Sequence edits in a minibinder against a YigZ family protein

The starting design is a 73-residue minibinder of four helices, which lays its fourth helix along a surface of a YigZ family protein formed mostly by loops. Every structure described here is predicted, and the binding outcomes are computed from those structures rather than measured.

Target sequence: MQDFRAYTTIKEPCEVLQVIKKSKFYGRLFPVQTPEEAQTIVDDCKKKYWDASHNCSAYVIGKMGELSRCSDDGEPQGTAGVPMLEALKKSGLVNVLAVVTRYFGGTLLGAGGLVRAYTSSVSEAVKAAHKIAYQPVEVYQIVLPFRLWGKAEAQLLGNGYRICEVAYTDMVSVQLQIPPKAGPRLEKLLAEISAGSVRPEFLQQEYAILDI

Starting design: QKEIAIEKMIKIYEKIIEDKENAEELIKELREIAEKNGIGFGEDFKKYLTKEDVKEFWKVIRELERRIIRENQ

This is the structural model for those sequences.
């Protein structure tokens, strides 16, 4: 069962450092597909940064963010993981793990200070992240005579449709990506160009990937 | 030299673990010695501690932060 909901995620890991009341907060984001993958990365961070005072985490996984979890990793309850998860949810990103590694710097922050520091560490990492959008598109096949191709190509591009593949045999065979629910509009356009002789064939729904 | 400062810091560290009720004052003293001598508190000082000592120190810090939060509510 394919659910082609649009969603936004990150392309690659990123890291930002903040110094707040002498403490160093390394905010890191990781693209993840499953809770198991996220937990592996959290465990690796705890091993690598074993000398940090805390390695707190939060993740949002699934196109609707339906799988989420957070951890305070020894910070006072509710002062790290929850603020981090809230910051991730506010970002609109999914399939993302945040890990904030704190090196205590000799100054205690209190509950409000901790909440602000962990929120800020995630939000600054979100600002720095290379974001990508997964937008649903529909793929159509059309087959038309060479004499129609020039006009058809111009009109397809003029409507913002993406021409993915073109094959030249005795006919021109074209694969297009168009927005969801644009099939009737495409059908009308082709009928006008071809006096009703060219009809598009729906092939599949898929994601177009866009940098943002 | 930094060796004398580190010995002082280790002694304060041991006091913090032993006397958690005075840990806040002792942590301030520890930080001040580190800053005066150019010793990175979170990064350099730990190089002179065992892994177990570092973990025990974080337990003290966690308890101190919980206490401060309770008392300010």
């Amino acid at each position: 069962m394919q659910d082609f909901r649009a969603y936004t995620t990150i392309k690659e890991p990123c890291e930002v450092l903040q110094v707040i009341k002498k403490s160093k907060f390394y905010g890191r984001l990781f693209p993840v597909q499953t809770p198991e993958e996220a937990q592996t990365i959290v465990d690796d961070c705890k091993k690598k940064y074993w000398d940090a005072s805390h390695n707190c985490s939060a993740y949002v996984i699934g196109k609707m963010g339906e799988l989420s979890r957070c951890s305070d990793d020894g910070e006072p309850q509710g002062t790290a993981g929850v603020p981090m998860l809230e910051a991730l949810k506010k970002s609109g990103l999914v399939n993302v793990l945040a890990v904030v590694t704190r090196y205590f710097g000799g100054t205690l922050l209190g509950a409000g200070g901790l909440v602000r520091a962990y929120t800020s560490s995630v939000s600054e990492a979100v600002k720095a992240a290379h974001k990508i959008a997964y937008q649903p598109v529909e793929v159509y096949q059309i087959v038309l005579p060479f004499r129609l191709w020039g006009k058809a190509e111009a009109q397809l591009l003029g409507n913002g449709y993406r021409i993915c593949e073109v094959a030249y045999t005795d006919m021109v065979s074209v694969q297009l990506q168009i927005p969801p629910k644009a099939g009737p509009r495409l059908e009308k356009l082709l009928a006008e160009i071809s006096a009703g002789s060219v009809r598009p064939e729906f092939l599949q729904q898929e994601y177009a990937i866009l940098d943002i | 030299q930094k060796e004398i400062a580190i010995e002082k810091m280790i002694k304060i560290y041991e006091k913090i673990i032993e006397d958690k009720e005075n840990a806040e004052e002792l942590i301030k003293e520890l930080r001040e010695i580190a800053e005066k001598n150019g010793i990175g508190f979170g990064e350099d000082f730990k190089k002179y501690l065992t892994k177990e000592d570092v973990k025990e120190f974080w337990k003290v810090i966690r308890e101190l932060e919980r206490r401060i939060i309770r008392e300010n509510q």

Target loop residues F104 to G106 meet binder I27, R31 and F41, with binder W58 and I61 also resting on F104. Helix 4 runs from target W50 at one end to target P76, L108 and A111 at the other. Binder E35, E43, K46 and E65 form salt bridges with target K22, K24, D51 and R102, respectively. Each variant edits the best binder so far, called the reference, and is compared with it.

The K51->W variant is predicted to lose affinity for the target. Binder K51, early in helix 4, lies against target W50, a natural pairing of lysine with an aromatic ring. The bulkier tryptophan may fit poorly, but the variant cannot be placed reliably on the target. The edit is dropped.

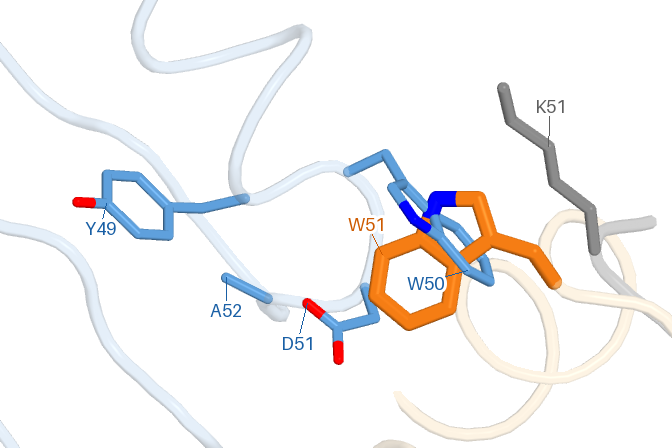
K51->W, overlaid on the reference pose near target W50 and D51, with the old side chain gray, the new one orange and target residues blue. The close-ups each come from a single predicted structure, whose polar contacts are dashed; the description keeps to bonds found in a majority of the models.

On this prediction, F41->D with I61->K would make binding weaker. Binder F41, in a loop, covers target F104 to G106, and binder I61 meets F104 from helix 4. The new contacts are uncertain, but burying charges around a phenyl ring is probably costly. Neither edit is kept.

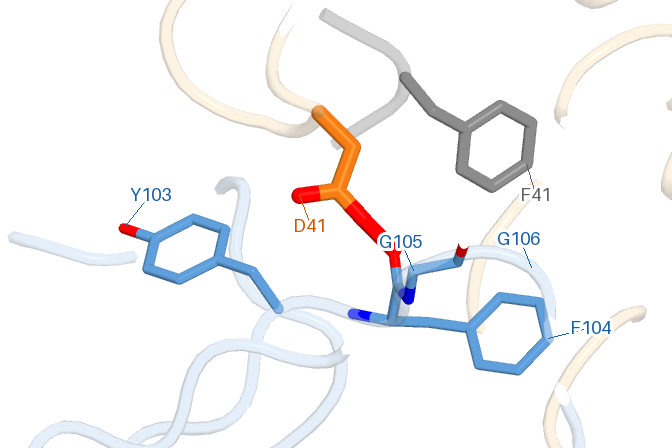
F41->D beside target Y103, F104, G105 and G106.

With I61->L and I69->E, predicted binding deteriorates versus the reference. Binder I61 touches target F104, while binder I69, late in helix 4, sits against target P76, G110 and A111. No dependable complex emerges. Glutamate seems ill suited to that nonpolar patch, although the leucine may contribute, and the starting design remains the reference.

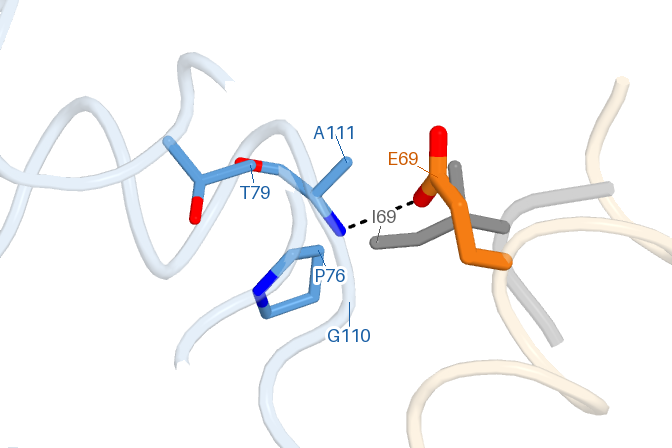
I69->E beside target P76, T79, G110 and A111.

The variant carrying R62->Y and E65->T is expected to lose affinity. In helix 4, R62 hydrogen bonds to the backbone of target S53, and E65 pairs with target R102 while touching L108. Tyrosine and the short, neutral threonine probably cannot reproduce these interactions, though their placement is unresolved. Both are discarded.

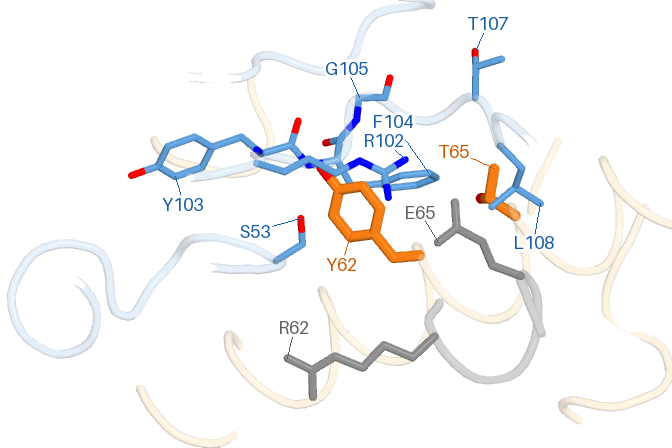
R62->Y and E65->T, overlaid on the reference pose near target S53, R102 and L108.

As modelled, F45->L would make binding much stronger. Neither side chain at this helix 3 position touches the target steadily. Elsewhere, binder E43 gains a hydrogen bond and packing with target Y26, and the close approach of like charges between binder R31 and target K22 disappears. The smaller residue may let the binder's helices settle differently. This variant becomes the reference.

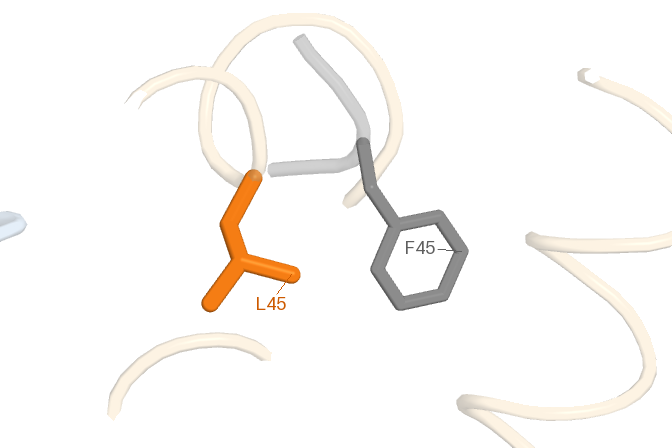
F45->L, with no target residue near enough to be drawn.

With R31->Q and E35->F, computed binding deteriorates sharply. In helix 2, R31 hydrogen bonds to the backbone of target G106, and E35 forms a salt bridge with target K22. The replacements still touch those residues but lose the polar interactions, a plausible cause of the decline. Binder I27 also parts from target G106, and binder E43 from target Y26. The reference stands.

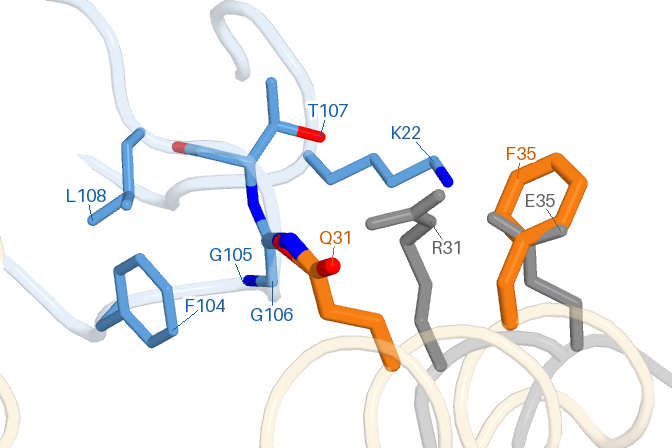
R31->Q and E35->F near target K22 and F104 to L108.

The variant combining K51->G, R62->Q and I69->S is predicted to lose a great deal of affinity. The original residues span helix 4, meeting target W50, S53 and P76, respectively. Shorter side chains may loosen all these sites, and glycine may destabilize the helix, but the bound arrangement is too uncertain to tell. None is retained.

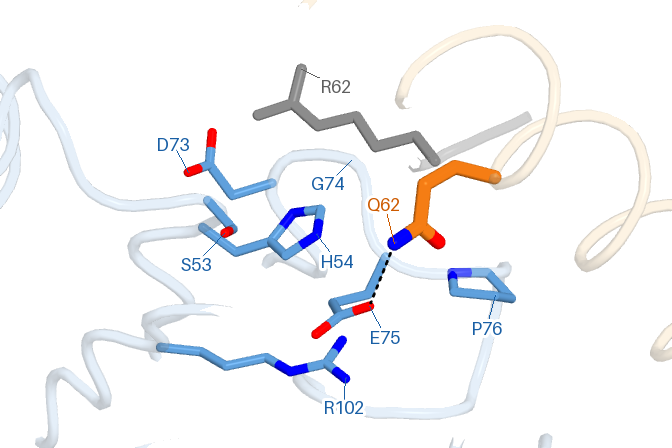
R62->Q near target S53, H54, G74 and R102.

On this prediction, K51->Q, L64->P and I69->S together would make binding much weaker. In the reference, binder K51 touches target W50, binder L64 touches target L108, and binder I69 covers the patch around target P76. The variant finds no clear position. Proline probably distorts helix 4, though its effect cannot be separated from the others, and all are dropped.

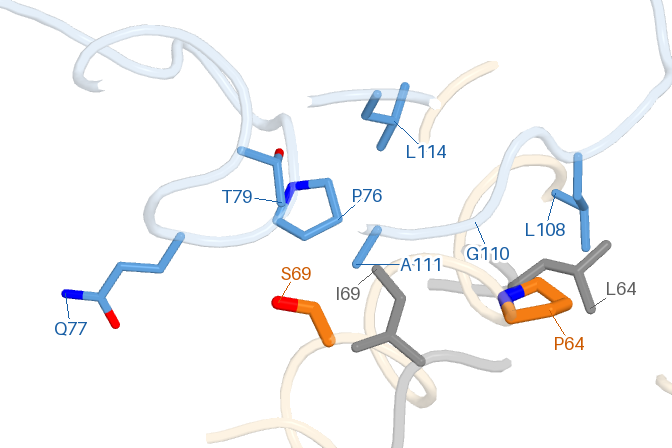
L64->P and I69->S near target P76, L108, G110 and A111.

With K51->V, L64->V and E65->Q, modelled binding falls far below the reference. These positions originally engage target W50, L108 and R102, and their new contacts cannot be assigned. Valine has less reach and is less suited to a helix, while glutamine lacks the charge for a salt bridge. Any of these could matter, and the reference is unchanged.

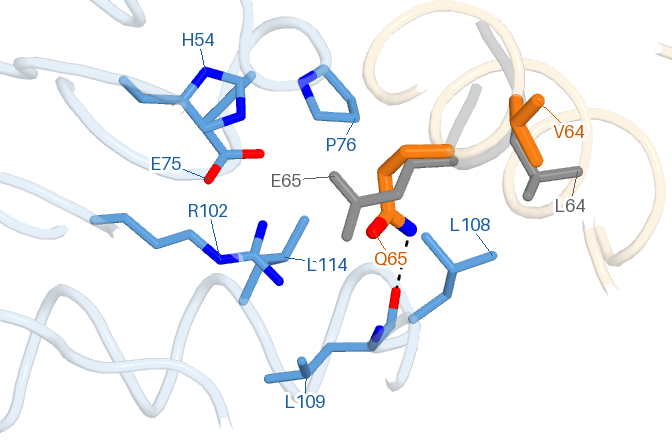
L64->V and E65->Q near target E75, R102 and L108.

The variant with Y13->R, E14->K and A23->V is expected to gain affinity. These positions in helices 1 and 2 have no persistent contact with the target before or after, so the contacts do not explain the gain. Binder E43 even loses its interactions with target Y26, suggesting that they are dispensable. All three edits enter the reference.

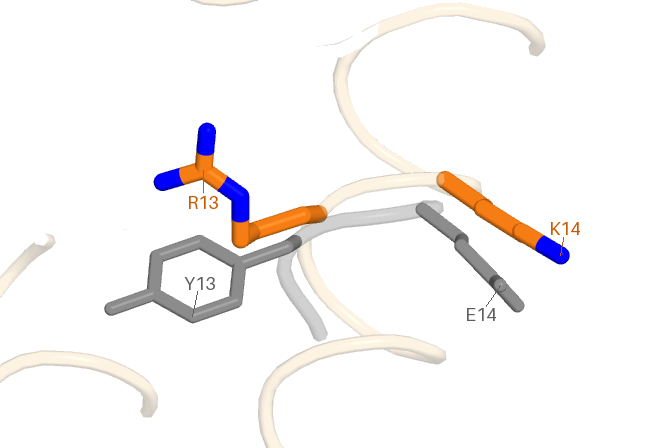
Y13->R and E14->K, with no target residue near enough to be drawn.

As computed, E43->M, K46->G and E65->R would make binding far weaker. The original side chains form salt bridges with target K24, D51 and R102, respectively. No trustworthy pose results, but the edits remove each complementary charge, and the new arginine may repel target R102. The set is rejected.

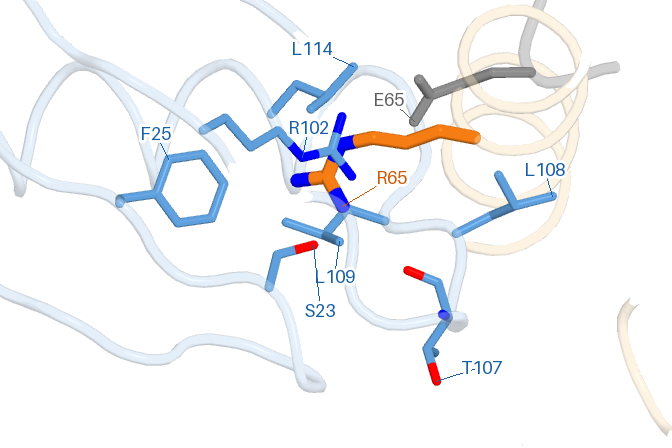
E65->R, overlaid on the reference pose near target R102, T107 and L108.

With R66->K, predicted binding holds about steady. Binder R66, in helix 4, hydrogen bonds to the backbone of target G74 and leans on P76. Lysine keeps only the P76 contact, which suggests that the hydrogen bond adds little. The reference retains arginine.

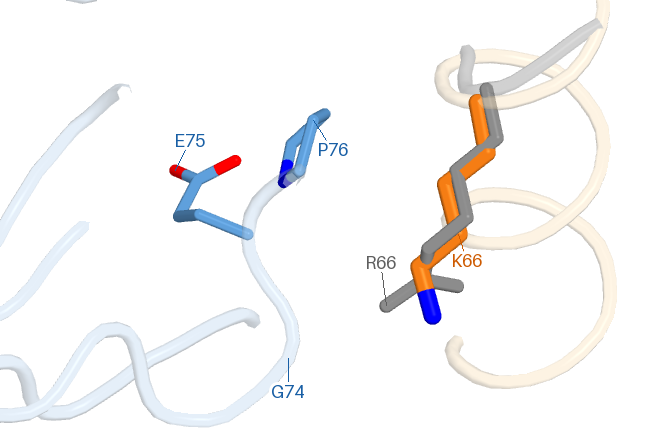
R66->K beside target G74, E75 and P76.

The variant pairing E43->Q with E65->Y is predicted to lose affinity heavily. Binder E43 pairs with target K24 and touches Y103, while binder E65 pairs with target R102. The variant's geometry is uncertain, but removing these acids probably costs more than is saved by easing the repulsion between binder E65 and target E75. Both glutamates stay.

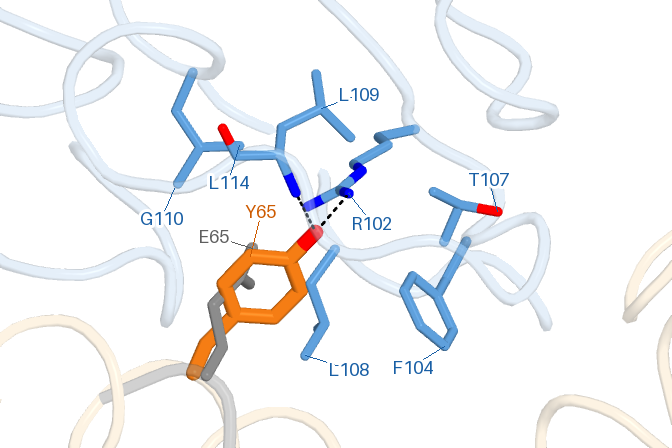
E65->Y near target R102, F104 and L108.

On this prediction, I39->L with I68->V would make binding stronger. Binder position 39, in a loop, makes no steady target contact with either side chain. In helix 4, I68 only grazes target L108, whereas V68 packs against it, and binder R31 gains contact with target K22. The pair may allow a closer fit, though neither edit can be credited alone. Both are carried forward.

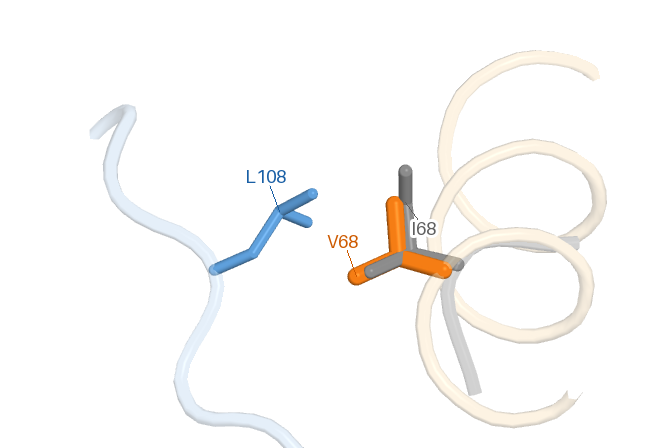
I68->V beside target L108.

With I16->V and I61->V, computed binding stays roughly level with the reference. Binder position 16, in helix 1, has no lasting target contact either way, and V61 rests on target F104 as I61 does. The shorter side chains appear tolerated, although binder R31 loses its packing with target K22. The edits are not adopted.

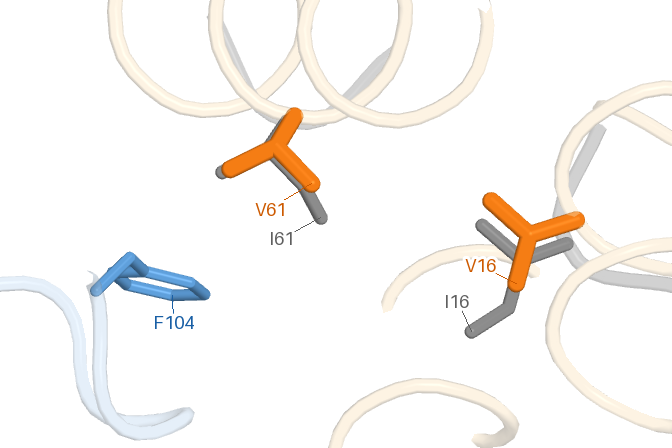
I16->V and I61->V, shown with target F104.

The E43->W variant is expected to lose affinity. Tryptophan at this helix 3 position preserves the contact with target Y103 but gives up the salt bridge to target K24. Because the edit comes alone, it is the clearest suggestion that charge serves better than bulk here. Glutamate is retained.

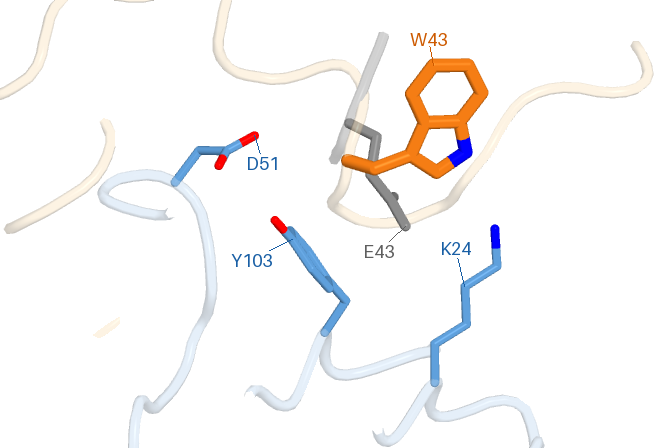
E43->W near target K24, D51 and Y103.

As modelled, I27->V, F41->W and K51->R would make binding much weaker. Binder V27 keeps the contacts with target F104 and G106, and binder R51 still meets target W50. Binder W41, however, only brushes target F104 and G105, where F41 packs against F104 to G106. Binder R31 also releases target G106, and binder E35 loses its salt bridge to target K22, although binder E43 regains target Y26. The larger ring may displace helix 2, but it is not tested alone. The edits are discarded.

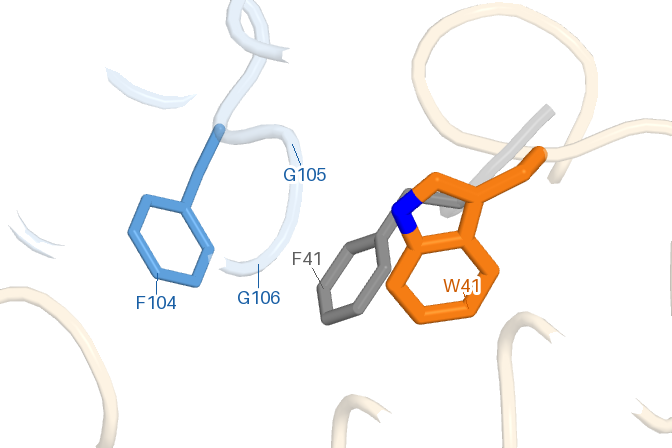
F41->W beside target F104, G105 and G106.

The best design overall carries Y13->R, E14->K, A23->V, I39->L, F45->L and I68->V. It is predicted to bind far better than the starting design, and its interface is modelled with confidence.

Final design: QKEIAIEKMIKIRKKIIEDKENVEELIKELREIAEKNGLGFGEDLKKYLTKEDVKEFWKVIRELERRVIRENQ

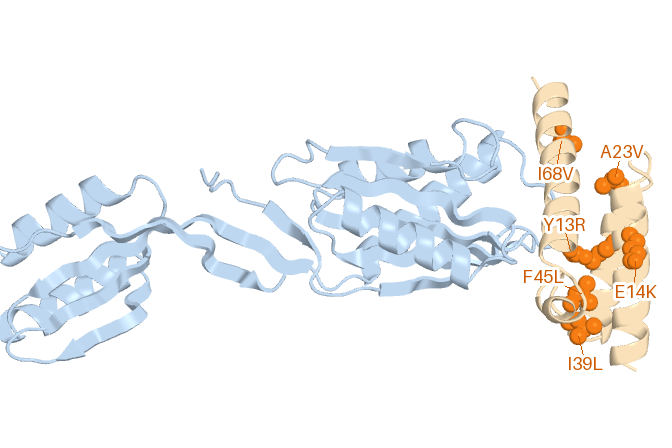
The final complex, with the target pale blue, the binder pale orange and side chains that differ from the start as orange spheres.

The predictions favor a binder that surrounds target F104 and L108 with nonpolar side chains of fitting size. Binder I27, F41, W58 and I61 gather around the former, with valine tolerated at 61, and binder L64 and V68 meet the latter. Binder I69 covers target P76, G110 and A111, and lysine is preferred to tryptophan at binder position 51, against target W50. Around this packing, the predictions favor acids at binder 35, 43 and 65 facing target K22, K24 and R102, lysine at binder 46 facing target D51, and arginines at binder 31 and 62 reaching the target backbone. Binder position 66 accepts arginine or lysine. Many of these preferences rest on combined edits and remain tentative.

The predictions disfavor charged or small polar residues at the nonpolar contacts, lost salt bridges, glycine or proline in the interface helices, and probably a larger ring at binder position 41. Every predicted gain preserves the main contact residues and includes an edit at a position without steady target contact, so the residues supporting the interface also deserve attention, with leucine at binder position 45 the clearest example.